# Antibody variants against an actinomycete antibiotic biosynthesis monooxygenase

The site on this antibiotic biosynthesis monooxygenase from Actinomycetes posed a mixed chemical problem. Basic and hydrophobic side chains shared a helical surface beside a short loop and strand, so an antibody had to cover nonpolar groups without burying charges unpaired. The structures and binding effects described here, however plausible, were computed and never measured.

Target sequence: MIVRMWEATIAPGRYDEAVEWVRRDLVKRALFTAGCMAAEILVHEGSPASVVLLTRWDVAPVFAEGPPDGMFVRARAQHLQTLRPDIA

Starting Fv: VH: QVQLVQSGAEVKKPGSSVKVSCKASGGTFSNSLVSWVRQAPGQGLEWMGGIVPNFDIANYAQKFQGRVTITADESTSTAYMELSSLRSEDTAVYYCARSLLFGPANLEIWGQGTMVTVSS VL: DIQMTQSPSTLSASVGDRVTITCRASRDISKALAWYQQKPGKAPKLLIYLASRLQSGVPSRFSGSGSGTEFTLTISSLQPDDFATYYCQQTYSYEGYTFGGGTKVEIK

Backbone model:
């Protein structure tokens, strides 16, 4: 199982707009992409604000978040391999 | 065994709307992606859109954006597809089909199809 | 939008023949491809998912292969029940799950 961690710093003054885009548009894109097993949104309402989308995949996705111009001051994604004890 | 049972055939006039229902029999829409696929007479298959009922999130093919609305009622295990501003080229069999949410998105279970005829 | 091109559009074959149908994607779709069989007046039936995985209850004479942009469905020994139209579908793009144009397999 592969976890894609997308993390982004939200541009000043755009927190509500950015979270709405993640909740409505980005999560939709993930749910309708083959192999998506789970999605979880994490937010930090700070200065600067940030958002993380964790998605779980049975195969490595070819997936791009494609954020709107100017909504995030930075963003990155990485694929992580799950390391867990094999417990029945 | 989940079966998808669709509403009956419809004859509609241009400019009107049609709403087709798709009920899960013998099961629920839990962890489902419910798609709508149409097929004009003698033509191929065309994915119109789908819904994830437990999230109430729908997605539409660009061709149908603005004319199609897909909804679901978890309490009755029924999905609906409404197509507005009907034209003669919308004459087709409309299928609902289910895939597992968080799966490969292949359409495992299909409804029997609903013929919609648009004629003046 | 990912275009799916099937070939041939029509195929004439005899019982016992080995049949191969090809599907090509306009972009790399990894293994996110399904194959369906459809008989006249009936809903499609899933045969293969993730390019090569056989759906439960589908006869083992059906097999799928490919990755990236080129995929094949093979029927190793055609049976009378296999005369039908076959469709591929990309299950990769959230923008729409595009079908190929279909391949009608007819009795020779």
């Amino acid at each position: 199982m592969i976890v894609r961690m997308w993390e982004a710093t939200i541009a000043p003054g755009r927190y509500d707009e950015a979270v709405e885009w993640v909740r409505r548009d980005l999560v939709k894109r993930a749910l309708f992409t083959a192999g998506c097993m789970a999605a979880e949104i994490l937010v930090h309402e700070g200065s600067p604000a940030s958002v993380v989308l964790l998605t779980r995949w049975d195969v490595a996705p070819v997936f791009a978040e494609g954020p709107p111009d100017g909504m995030f001051v930075r963003a990155r994604a990485q694929h992580l391999q799950t390391l867990r004890p094999d417990i029945a | 065994q989940v079966q998808l049972v669709q509403s009956g055939a419809e004859v509609k006039k241009p400019g009107s709307s049609v709403k087709v229902s798709c009920k899960a029999s013998g099961g629920t829409f839990s962890n489902s992606l419910v798609s709508w696929v149409r097929q004009a007479p003698g033509q191929g298959l065309e994915w119109m859109g789908g819904i994830v009922p437990n999230f109430d999130i729908a997605n539409y093919a660009q061709k149908f954006q603005g004319r199609v609305t897909i909804t679901a009622d978890e309490s009755t295990s029924t999905a609906y597809m409404e197509l507005s501003s009907l034209r003669s080229e919308d004459t087709a069999v409309y299928y609902c089909a289910r895939s597992l949410l968080f799966g490969p998105a292949n359409l495992e279970i299909w409804g029997q199809g609903t013929m919609v005829t648009v004629s003046s | 939008d990912i275009q799916m091109t099937q070939s041939p559009s029509t195929l004439s074959a005899s019982v016992g023949d080995r049949v191969t149908i090809t599907c090509r994607a306009s972009r790399d779709i990894s293994k996110a491809l399904a194959w369906y069989q459809q008989k006249p007046g009936k809903a499609p039936k899933l045969l293969i998912y993730l390019a090569s995985r056989l759906q439960s209850g589908v006869p083992s004479r059906f097999s799928g292969s490919g990755s990236g942009t080129e995929f094949t469905l093979t029927i190793s020994s055609l049976q009378p029940d296999d005369f039908a139209t076959y469709y591929c579908q990309q299950t990769y793009s959230y923008e729409g799950y595009t079908f190929g144009g279909g391949t009608k397999v007819e009795i020779k």

Numbering is sequential along each chain. Antibody residues carry VH or VL, and unlabelled residues belong to the target. Each variant was compared with the parent sequence, the best design up to that point.

## CDR-H1, CDR-H2 and CDR-L3

The first variant, VH L33Y/A58E, altered a starting Fv with no reliable pose and hence no assignable contacts. Its predicted effect on binding was neutral. The pose remained uncertain, and neither mutation was kept.

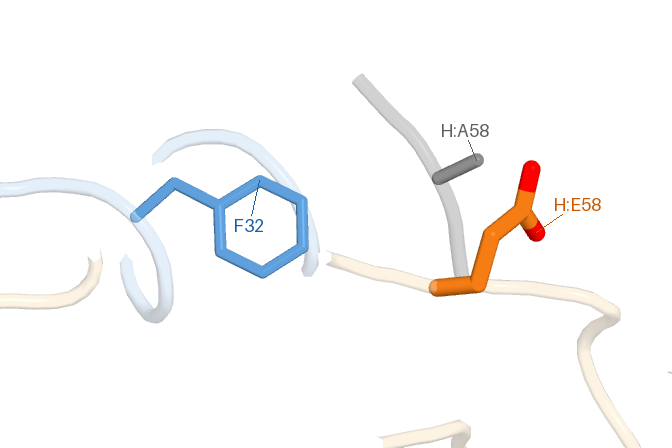
VH A58E is shown near target F32, with the old side chain gray, the new one orange and the target blue, as in all close-ups. In every panel, a dashed line is a polar contact in that particular model; a bond that most other predictions lack is treated as absent in the text.

VH F55L and VL Y92H came next, again at positions without known contacts. This variant outperformed the parent sequence in predicted binding and replaced it. A defined pose emerged, with VH L55 grazing L31 and VL H92 lying against V62 and hydrogen bonding to its backbone. That bond may have helped anchor the Fv, although the mutations were not tested separately.

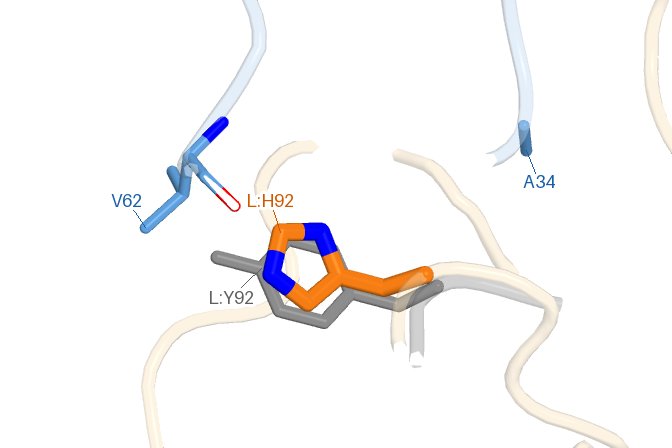
VL Y92H is shown with target A34 and V62.

VH V52L with VL Y94E changed a valine that rested on F32 and a tyrosine that lay against R29 and F32. Predicted affinity decreased sharply, and no dependable pose remained. Glutamate might have complemented R29, but it removed an aromatic neighbor of F32, while leucine may have fitted poorly in the valine's place.

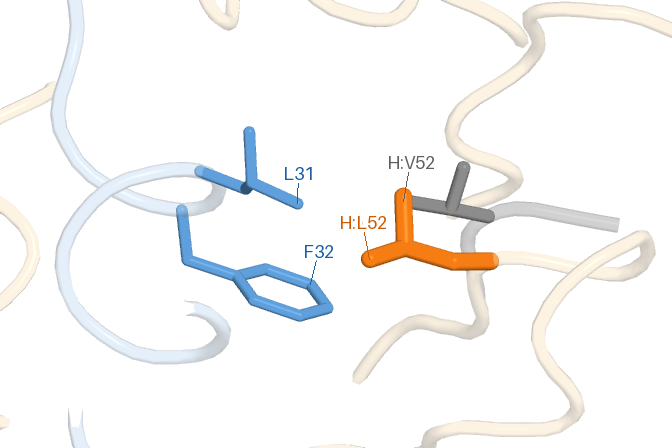
VH V52L is shown with target L31 and F32.

VH G50E replaced a glycine that just brushed F32. The modelled interaction was severely undermined, and the pose became uncertain. A carboxylate was probably hard to accommodate in a tight space beside a nonpolar ring.

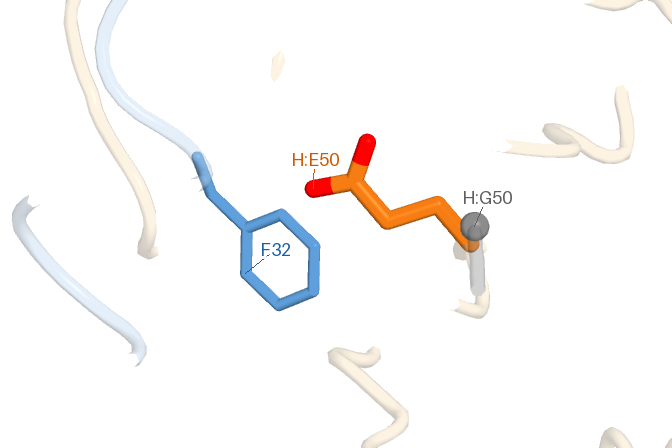
VH G50E is shown with target F32.

VH V52S changed only the valine resting on F32. Predicted affinity went down, and the complex could not be placed reliably. The small, polar serine probably gave up useful hydrophobic contact.

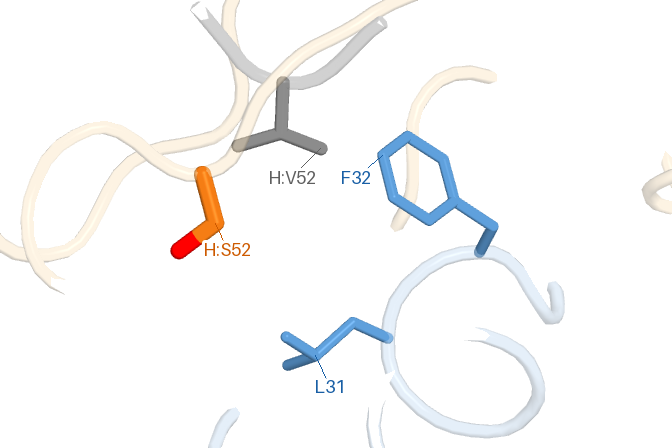
VH V52S is shown with target L31 and F32.

VH G50I/A58M enlarged two residues with marginal contacts, the glycine to F32 and the alanine to K28 and F32. The computed verdict on binding was unfavorable. Yet VH I50 and I57 both met F32, VH M58 made a backbone hydrogen bond to K28, and VL Y94 hydrogen bonded to R29. These gains did not explain the decline, though crowding at VH 50 would also fit the glutamate result.

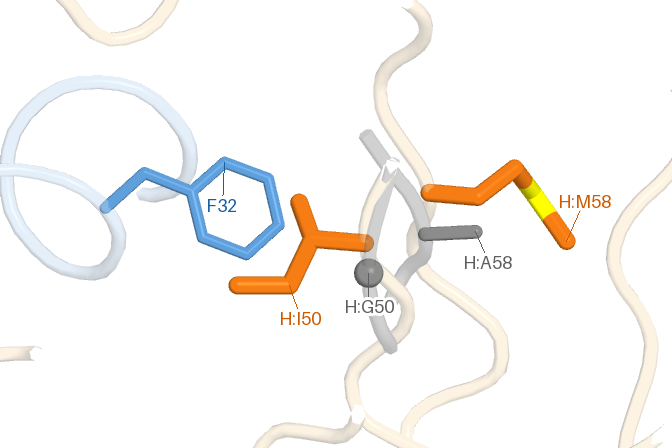
VH G50I/A58M is shown with target F32.

VH L33F with VL Y94F altered a leucine touching F32 and the tyrosine against R29 and F32. The variant fell far short of the parent sequence in predicted binding and had no trustworthy pose. Either added bulk at VH 33 or the missing hydroxyl at VL 94 could have been responsible.

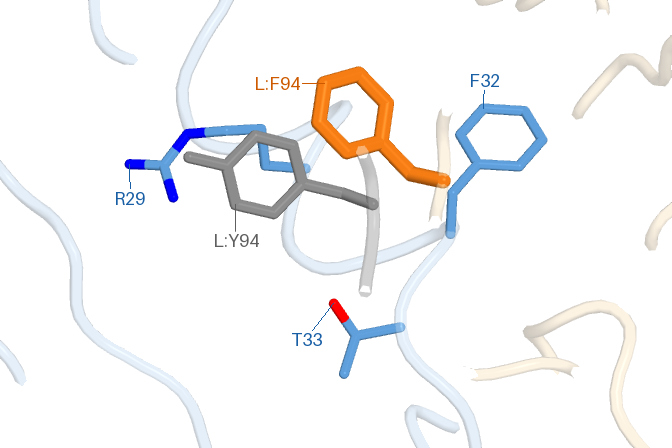
VL Y94F is shown with target R29, F32 and T33.

## The antibody loops around target F32 to A34

VL T91D replaced a threonine whose backbone hydrogen bonded to that of A34. Predicted affinity increased, and the mutation entered the parent sequence. The aspartate kept the bond and also pressed against A34, while VH D56 gained a backbone hydrogen bond to R24 and VH F102 reached A39. With no salt bridge from the new charge, the benefit may have come from a reseating of the Fv.

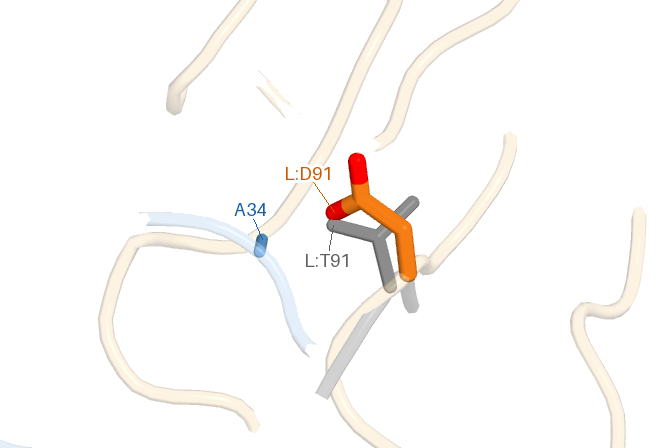
VL T91D is shown with target A34.

VH A105L lengthened a CDR-H3 residue that had no consistent target contact. The modelled interaction was about as strong as before, so the mutation was not retained. The leucine reached F32, T33 and A34, but VH W47 lost F32 and VH F102 lost C36 and A39. The gains and losses apparently cancelled.

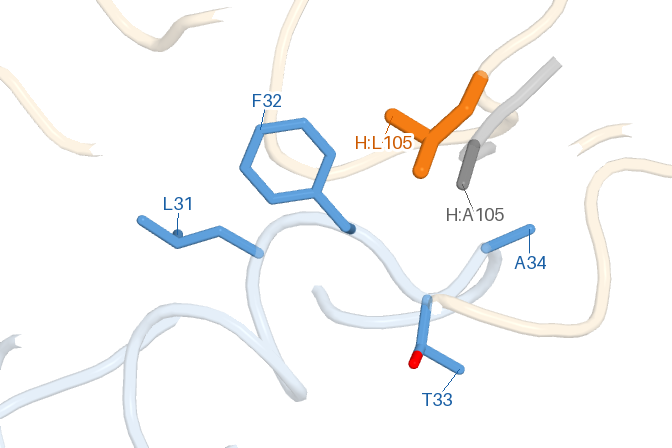
VH A105L is shown with target L31, F32, T33 and A34.

VH D56E with VL D91Y changed two aspartates that made backbone hydrogen bonds, to R24 and A34 respectively; the latter also leaned on A34. Predicted affinity dropped. VH E56 made no lasting contact, and VL Y91 still touched A34 but ceded the backbone bond to VL H92. VH W47 left F32, VH F102 left A39, and a salt bridge from VL R53 to target D58 disappeared. The larger side chains may have shifted the Fv, though neither could be blamed individually.

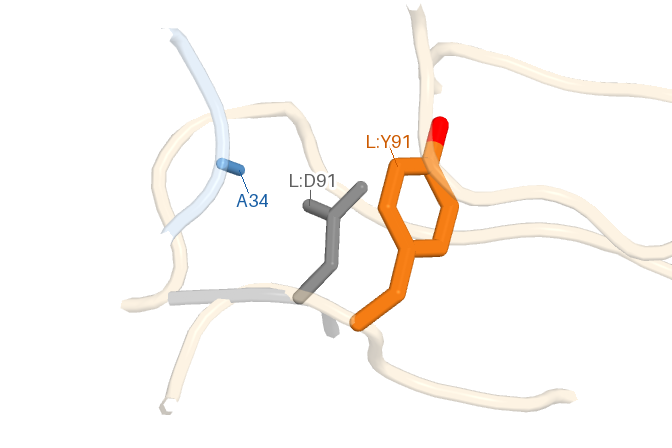
VL D91Y is shown with target A34.

VH L33I with VL Y94W revisited the leucine on F32 and the tyrosine on R29 and F32. The predicted effect was favorable, and both mutations were carried forward. The isoleucine maintained contact with F32, while the tryptophan extended across K28, R29 and F32. Its broad indole plausibly suited both the phenyl ring and the long aliphatic stems of the basic residues, but the isoleucine could also have contributed.

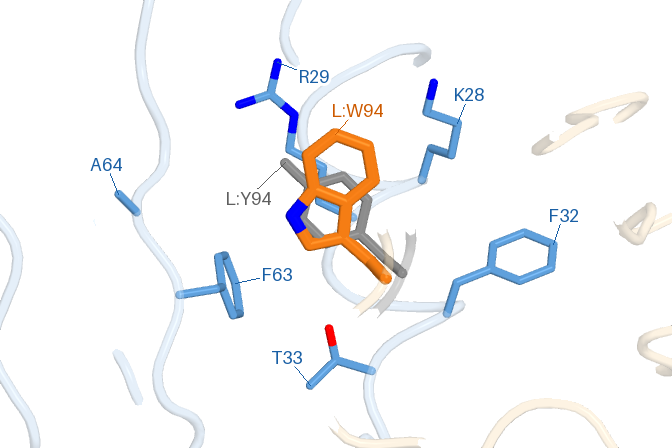
VL Y94W is shown with target K28, R29, F32, T33, F63 and A64.

VH A105L was then repeated in this background, where the alanine still lacked a regular partner. The variant surpassed the parent sequence in predicted binding and succeeded it. The leucine covered T33 and A34, this time without VH F102 losing contacts. In CDR-H2, VH L55 gained a backbone hydrogen bond to R23, VH I57 settled against R23, and VH D56 formed a salt bridge with R24.

These gains apparently outweighed the loss of the VH W47 contact with F32, the VL R53 salt bridge to target D58 and the VL D91 backbone bond to A34. The mutations at VH 33 and VL 94 had presumably changed how the leucine fitted.

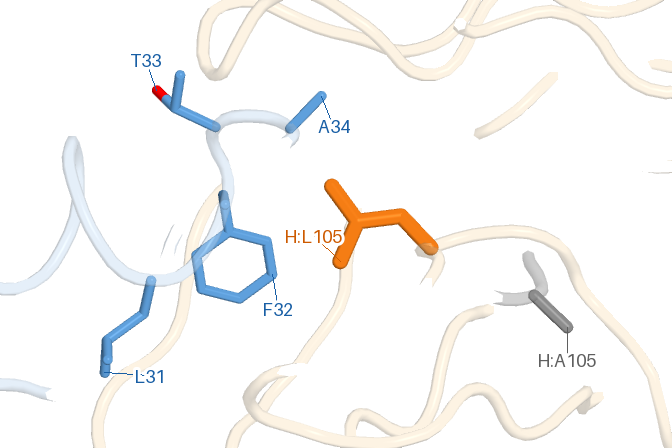
VH A105L is shown with target L31, F32, T33 and A34, with the old binder laid onto the new pose.

## CDR-H3 and CDR-H2 along the strand and helix

VH F102D replaced a ring that spanned L31, C36, M37, A38 and A39. Predicted affinity fell steeply. The aspartate only skimmed M37, and although VH L105 picked up F32, CDR-H2 lost its R23 contacts and R24 salt bridge. A short, charged side chain was probably unable to cover this nonpolar patch.

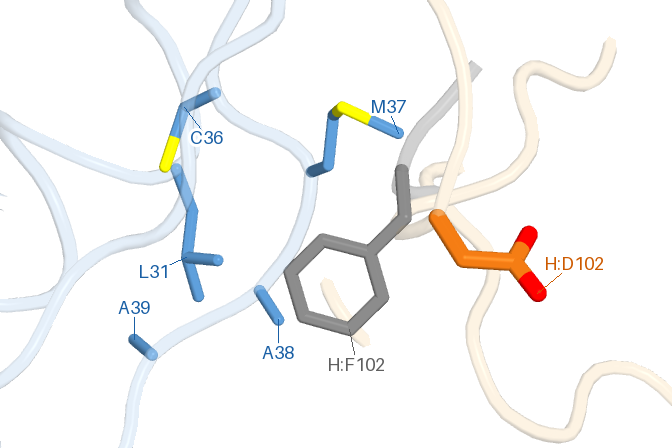
VH F102D is shown with target L31, C36, M37, A38 and A39.

VH I57Y changed an isoleucine nestled against R23, V27 and K28. The modelled interaction was greatly weakened. The tyrosine hydrogen bonded to the R23 backbone and moved onto R24, K28 and L31, with further contacts from VH A58 to K28, VH L105 to F32 and VL H92 to V62. However, VH L55 and D56 lost their polar links to R23 and R24, suggesting that the ring had displaced its own loop.

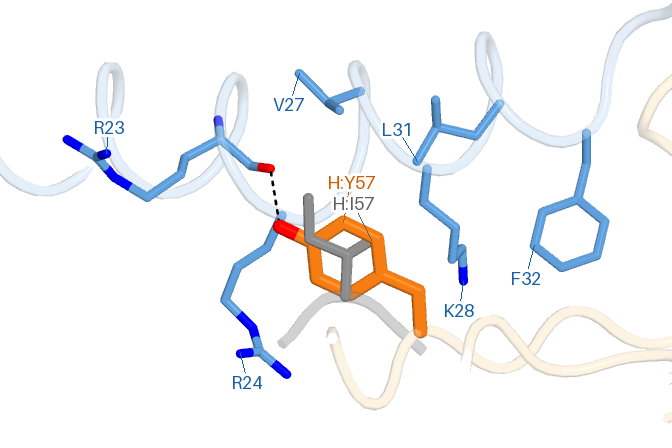
VH I57Y is shown with target R23, R24, V27, K28, L31 and F32.

VH L105F replaced the leucine covering T33 and A34. Predicted affinity was much lower. The phenylalanine retained only A34, and the same polar links to R23 and R24 vanished. The rigid ring may have been too bulky, disturbing the pose as far away as CDR-H2.

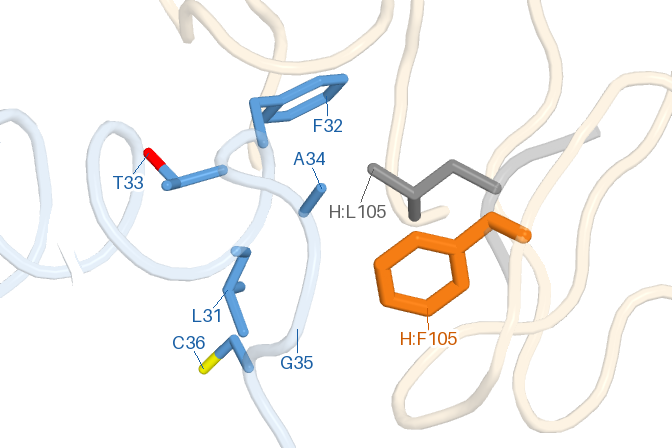
VH L105F is shown with target L31 and F32 through C36.

VH F102I/G103I altered the ring lying across L31 and C36 to A39, together with a glycine that grazed C36. The prediction for binding was strongly unfavorable. VH I102 reached only M37, VH I103 found no stable partner, and the R23 contacts and R24 salt bridge were lost. Hydrophobicity alone seemed insufficient at VH 102, although replacing the flexible glycine could also have distorted the loop.

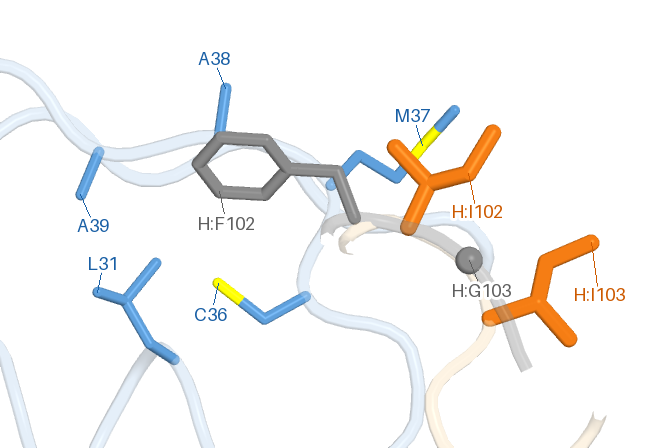
VH F102I/G103I is shown with target L31, C36, M37, A38 and A39.

VH I51V shortened a residue at the fringe of F32. Predicted binding paralleled that of the parent sequence, which was kept. The valine remained peripheral, probably explaining the tolerance. The VH D56 salt bridge to R24 disappeared, so that bridge alone seemed unlikely to account for the larger declines.

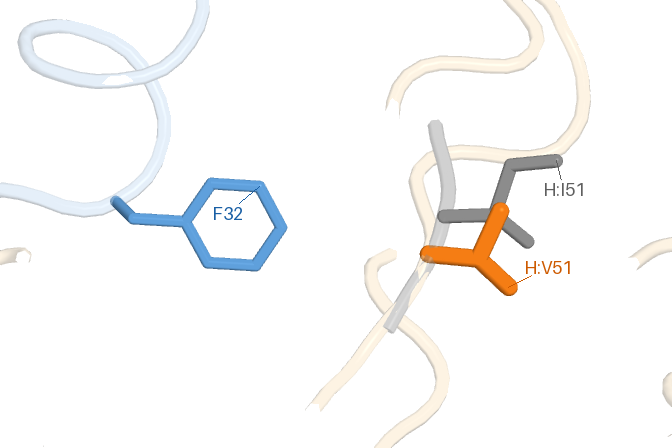
VH I51V is shown with target F32.

VH N59W/L105F changed an asparagine against K28 and F32 and the leucine on T33 and A34. Expected affinity decreased greatly, and no credible pose remained. Because VH L105F had already been costly alone, the effect of the tryptophan stayed unresolved.

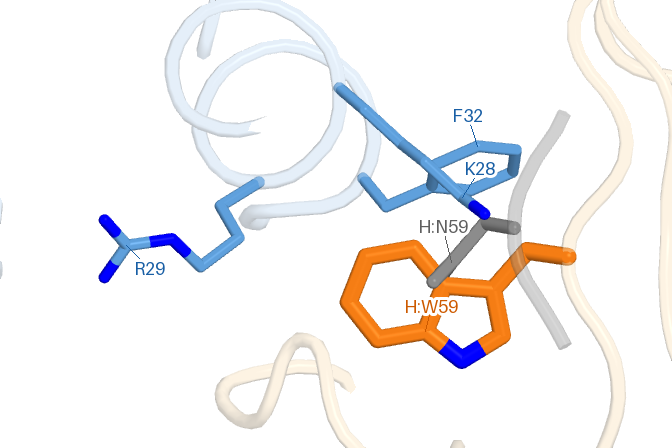
VH N59W is shown with target K28, R29 and F32.

## The interface as a whole

The best design combined VH L33I/F55L/A105L with VL T91D/Y92H/Y94W. It had a confidently modelled interface and far better predicted binding than the starting Fv.

Final Fv: VH: QVQLVQSGAEVKKPGSSVKVSCKASGGTFSNSIVSWVRQAPGQGLEWMGGIVPNLDIANYAQKFQGRVTITADESTSTAYMELSSLRSEDTAVYYCARSLLFGPLNLEIWGQGTMVTVSS VL: DIQMTQSPSTLSASVGDRVTITCRASRDISKALAWYQQKPGKAPKLLIYLASRLQSGVPSRFSGSGSGTEFTLTISSLQPDDFATYYCQQDHSWEGYTFGGGTKVEIK

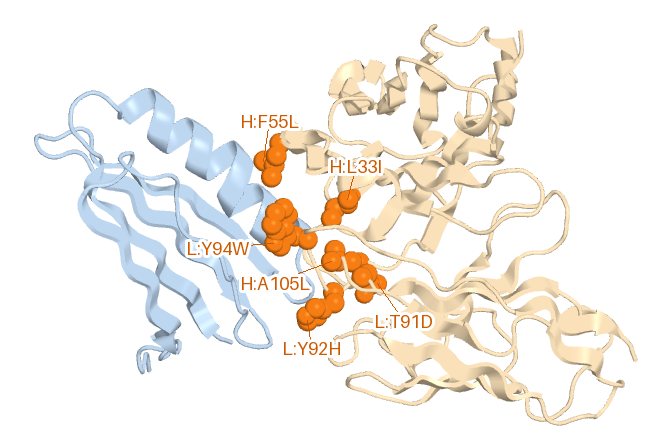
The final complex is shown with the target pale blue, the binder pale orange and side chains differing from the start as orange spheres.

The predictions favored a close-fitting enclosure of target F32, with branched aliphatic residues at VH 33 and 52, VH N59 alongside, and aromatics at VL 94 and 97. VL Y97 also hydrogen bonded to the F32 backbone. The patch formed by L31 and C36 to A39 favored phenylalanine at VH 102, with VH L101 adding cover over L31. T33 and A34 suited leucine at VH 105 once VH I33 and VL W94 were present, while VL H92 supplied a backbone bond to A34. Along the basic helix, the models favored a compact isoleucine at VH 57 and backbone hydrogen bonds from VH L55 and D56 to R23 and R24.

The predictions argued against charge at VH 50 or 102, serine at VH 52, and aromatic bulk at VH 57 or 105. Added contacts tended to help only when the Fv also kept its hold on both the helix and the nonpolar patch.